User: The target is an acyltransferase from Vibrio.

Target sequence: MNIHKIKSLITLKLFNKLRFKSTAKVNISPFAKLRGCRIQIQGKNNTLTIEANTYLKNTCIEIVGNNCQVHIGHHVHIGDDCYLSAREAGTILSIGNHTCLSRNVKLMTSDGHDILKDGVRINQAKSIKVGQSVWITDNVTVLKGVTVGDGAILGINSTVTKSVGEKEVAVGNPAKIVTDNIEWKASLTY

Starting minibinder: SVKMELVNIQIINENPDDEKHRKVKLFFKKHPDDTDEDIEKFFDELREAFKDIPGVELEFILV

Model: All structures and binding outcomes here are computed predictions, not measurements.

User: Is the candidate with binder mutations E5->F and I11->V a stronger binder than the start?

Model: No, it is predicted to be weaker. Binder I11 sits against target L14, F15, L18 and F20 and pairs backbones with target V26. In a shifted pose, the valine reaches only target K13 and L14. It may be too small, though position 5, marginal to the interface either way, could contribute.

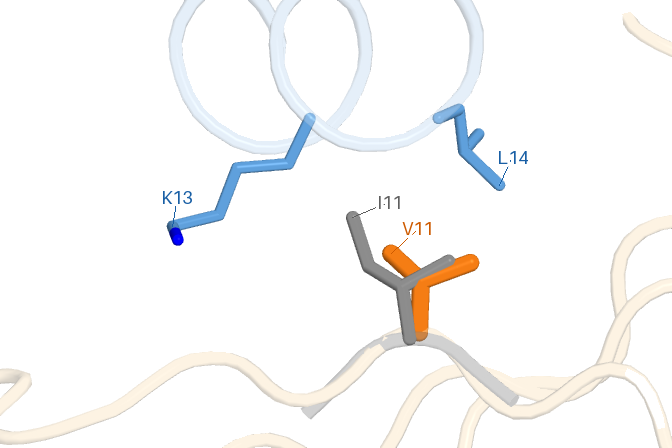
I11->V near target K13 and L14, with the old side chain gray, the new orange and the target blue. These views use one predicted model apiece and draw its polar contacts as dashes; the text goes by what most predictions agree on, which may be fewer bonds.

User: Tighter or looser binding after V7->Y and V24->W?

Model: Much looser, by prediction. Binder V7 grazes target S29 and P30, while binder V24 rests on target I10 and F15. The aromatic replacements may crowd the interface, but the candidate cannot be placed reliably.

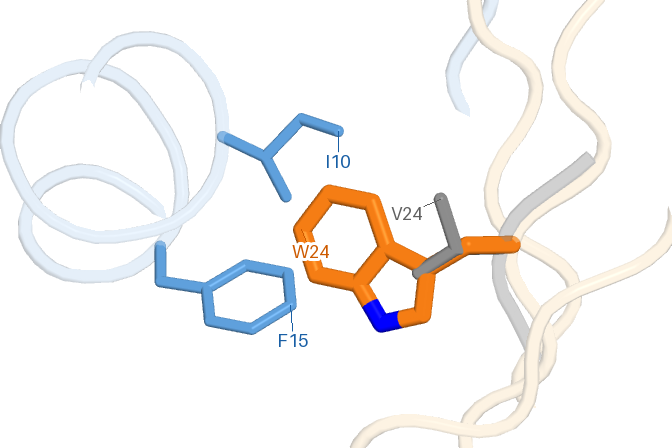
V24->W overlaid on the earlier pose, with target I10 and F15.

User: Are I53->V and F60->L likely to strengthen binding?

Model: Yes, a gain is predicted, making this the running best. Binder loop residue 53 keeps target T11 and lets go of target K7, while position 60 has no lasting contact before or after. These contacts don't explain the gain.

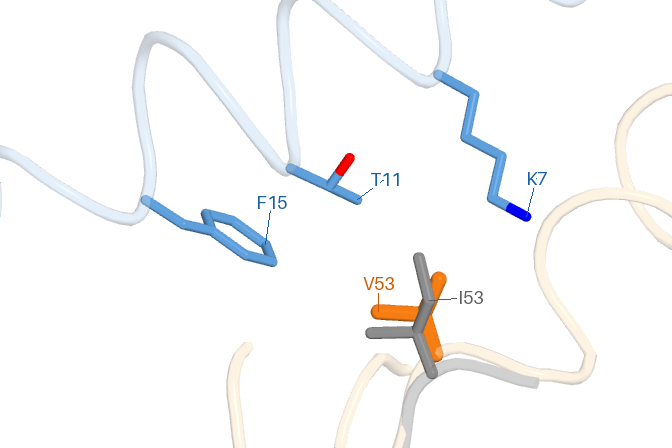
I53->V with target K7, T11 and F15.

User: Does adding I9->V and I11->F give a stronger binder than the running best?

Model: No, weaker in the model. Both strand positions keep their backbone hydrogen bonds, and the phenylalanine adds packing against target I10 and V26. The valine, however, loses target L9, L14 and P30, which may outweigh that addition.

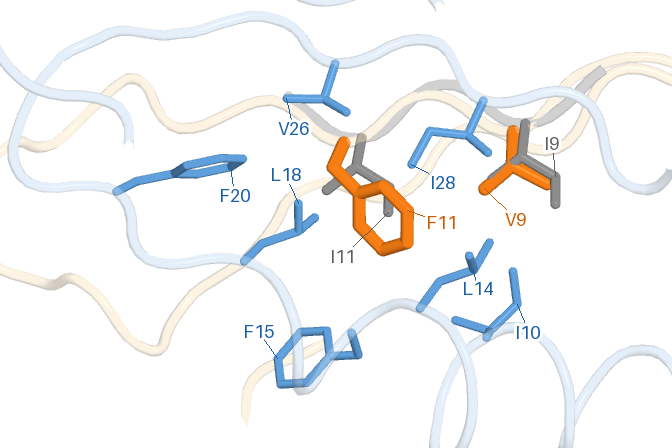
I9->V and I11->F with target I10, L14, F15, F20 and V26.

User: Tighter or looser after R22->L and L46->F?

Model: Predicted binding is far looser, with no dependable pose. Binder R22 lies on target F15 and hydrogen-bonds to the backbone of target L18, which a leucine side chain cannot do. Binder helix residue L46 meets target I3 and I6, where phenylalanine may fit poorly. Either mutation could be responsible.

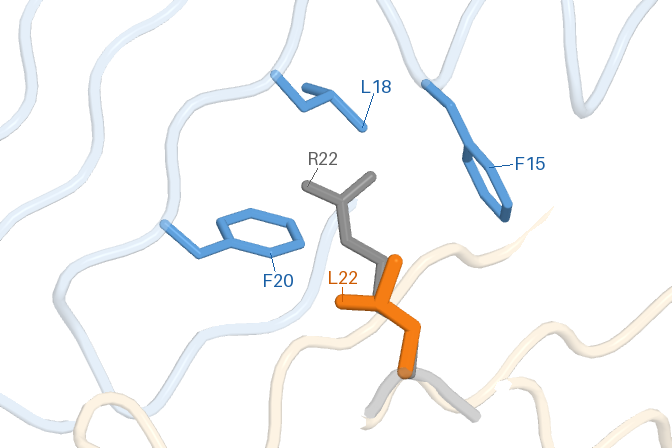
R22->L overlaid on the earlier pose, with target F15, L18 and F20.

User: Is E19->M likely to strengthen binding?

Model: No, it is expected to weaken it greatly. Binder loop residue E19 leans on target F20, whereas methionine finds no stable partner. The binder shifts and its I9 loses backbone pairing with target I28, suggesting that this loop helps align the strand.

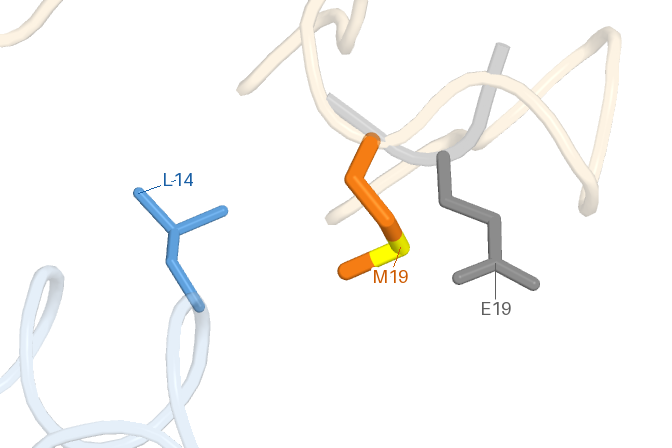
E19->M with target L14.

User: Is the Q10->N, R22->K candidate stronger than the running best?

Model: No, it is computed to be far weaker. The shorter asparagine loses target K25 and the hydrogen bond to target N27. As the pose moves, lysine trades target F15 and the L18 backbone bond for target L14. Similar chemistry apparently cannot replace the original reach at one or both sites.

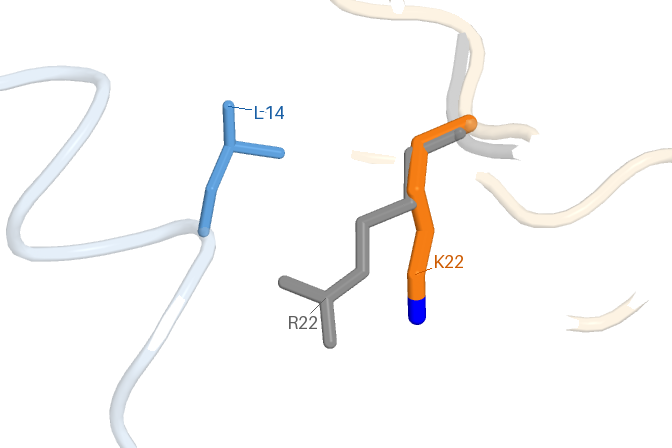
R22->K with target L14.

User: Tighter or looser after L6->D and Q10->M?

Model: Looser, as modelled. Binder L6 covers target I6 and P30, a nonpolar patch ill suited to aspartate, and methionine lacks the amide that bonds to target N27. Neither new residue holds a contact, and the binder repositions.

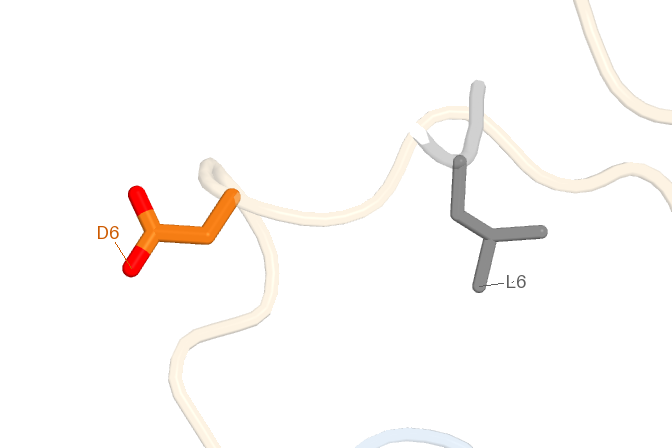
Close-up of L6->D.

User: Are I9->L and P16->L likely to strengthen binding?

Model: No, a large loss is predicted. In an altered pose, binder residue 9 exchanges target L9, I10, L14, P30 and the I28 backbone bond for target K13 alone. Binder residue 16 leaves target S22 and T23. Isoleucine's preference for strands, proline's rigidity or both may matter.

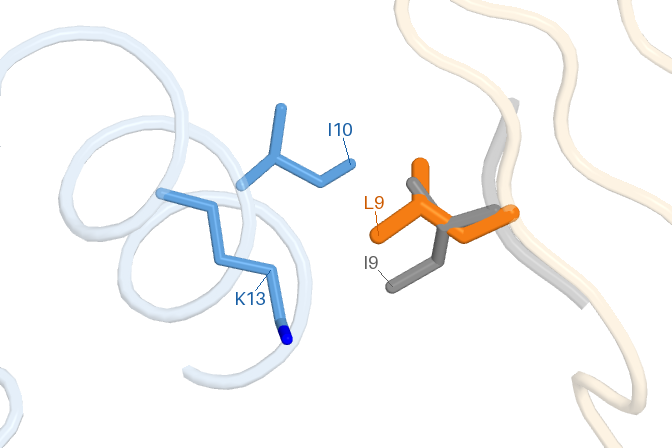
I9->L with target I10 and K13.

User: Is the N13->S candidate stronger than the running best?

Model: Yes, it is predicted to be stronger and is carried forward. Serine preserves the packing on target F20 and the bonds to the backbone of target S22 and A24. Binder P16 now meets target K21, and binder E19 bonds to the backbone of target F20, so the smaller side chain may let the loop settle closer.

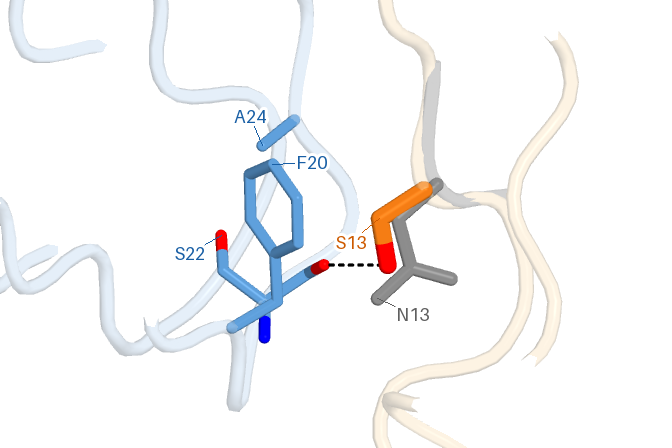
N13->S with target F20, S22 and A24.

User: Tighter or looser after E14->D?

Model: Much looser in the prediction. Binder E14 only brushes target T23, and aspartate makes no persistent contact. Yet the pose changes and binder I9 unpairs from target I28. The local contacts don't explain so large an effect.

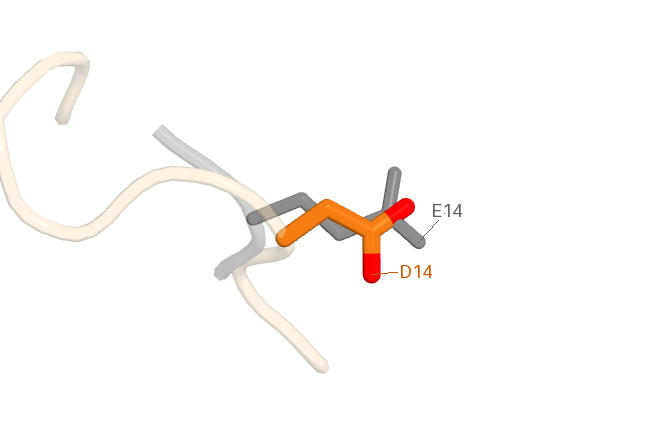
Close-up of E14->D.

User: Are N8->L and E19->D likely to strengthen binding?

Model: Yes, the model favors them, and both join the running best. Binder N8 skims target residues 27 to 30, whereas leucine settles against target N27. Aspartate retains glutamate's packing and backbone bond with target F20, though binder P16 loses target K21. The new packing may help, but neither mutation is tested alone.

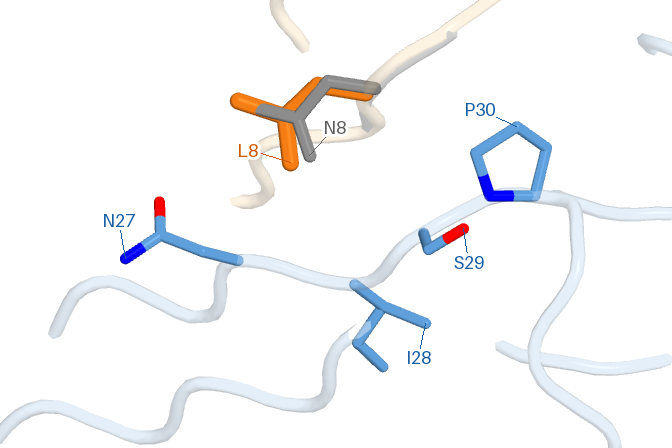
N8->L with target N27, I28, S29 and P30.

User: Is the P16->D, F50->Q candidate stronger than the running best?

Model: No, far weaker by prediction. Binder residue 16 swaps target S22 for a salt bridge with target K44, while glutamine gives up phenylalanine's hold on target K7 and I10. Binder I11 also loses target F15. The new charge pair seemingly cannot repay the lost packing.

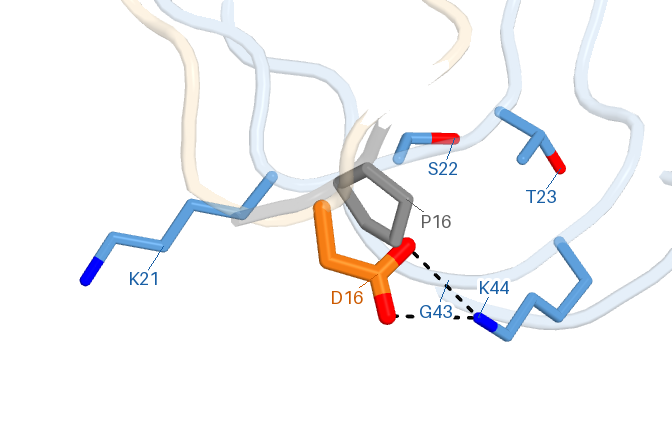
P16->D with target K21, S22, T23 and K44.

User: Tighter or looser after I9->L and I11->K?

Model: Modelled binding is much looser. The binder shifts, losing backbone pairing with target V26 and I28. Leucine touches only target I10 and K13. Lysine bonds to the backbone of target K13 but abandons target F15, L18 and F20, a greasy cluster that probably disfavors its charge.

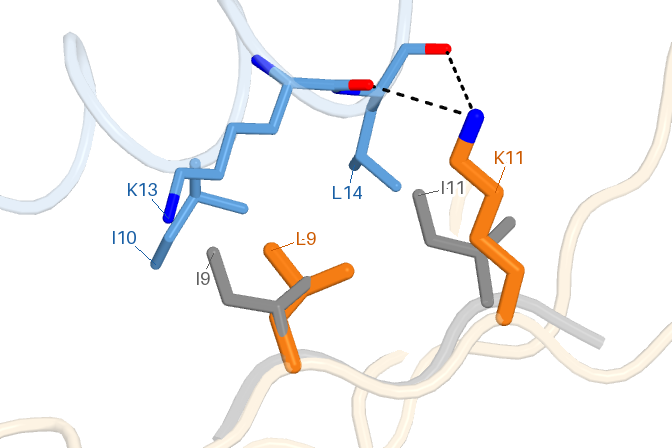
I9->L and I11->K with target I10, K13 and L14.

User: Is S13->Y likely to strengthen binding?

Model: No, it is predicted to weaken it sharply. Serine's links to target F20, S22 and A24 vanish, and tyrosine merely grazes target L14 in a displaced pose. The ring may be too bulky for this end of the strand.

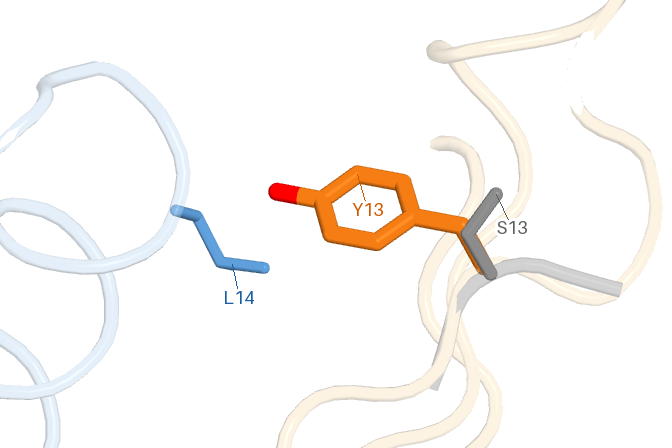
S13->Y with target L14.

User: Is the S13->F, R22->I candidate stronger than the running best?

Model: No, it is computed to be much weaker. Phenylalanine keeps target F20 and the A24 backbone pairing, so a ring can fit, but the bond to target S22 disappears. Isoleucine meets only target L14, losing arginine's bonds to the backbone of target F15 and L18. Either loss could contribute.

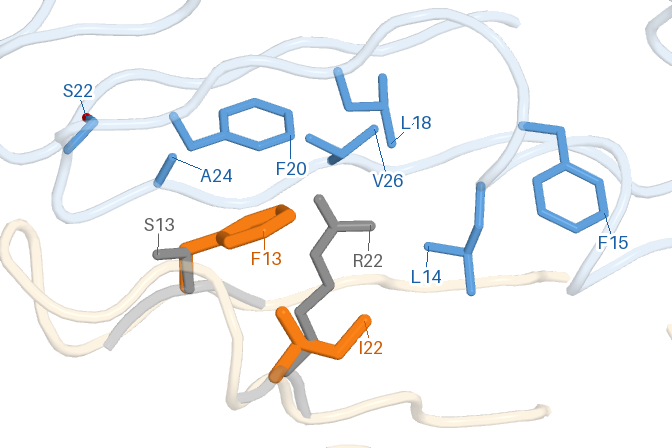
S13->F and R22->I with target L14, F15, L18, F20, S22 and A24.

User: Which design is best overall, and what does this target want?

Model: The best carries N8->L, N13->S, E19->D, I53->V and F60->L, and is predicted to bind far better than the start.

Final sequence: SVKMELVLIQIISENPDDDKHRKVKLFFKKHPDDTDEDIEKFFDELREAFKDVPGVELELILV

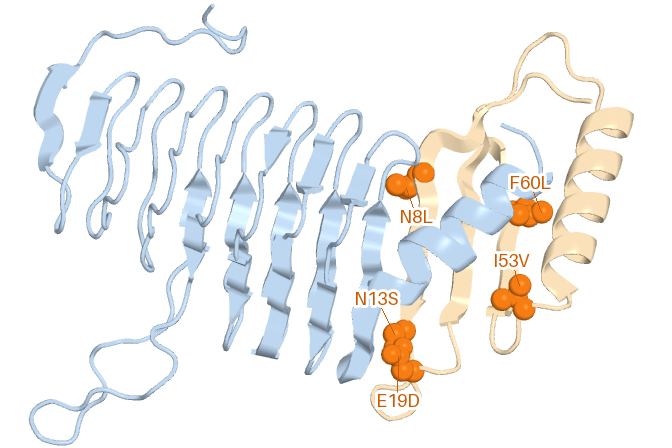
The final complex, with the target pale blue, the binder pale orange and mutated side chains as orange spheres.

The predictions favor a binder strand whose positions 9, 11 and 13 pair with the backbone of target I28, V26 and A24. They prefer isoleucine at 9 and 11, facing the target's hydrophobic surface, and a small hydrogen-bonding serine at 13. Nonpolar binder residues L6, V24 and F50 extend the packing across target I6, F15 and I10.

They also favor binder Q10 bonding to target N27, with leucine at binder position 8 alongside, an acidic binder residue 19 beside target F20, and binder R22 reaching the backbone of target F15 and L18.

Among single binder mutations, they disfavor tyrosine at 13, aspartate at 14 and methionine at 19. Paired mutations argue less directly against charge at 6 or 11, extra bulk at 7, 24 or 46, and replacing binder I9, P16, R22 or F50. Even conservative swaps can undo the predicted strand pairing.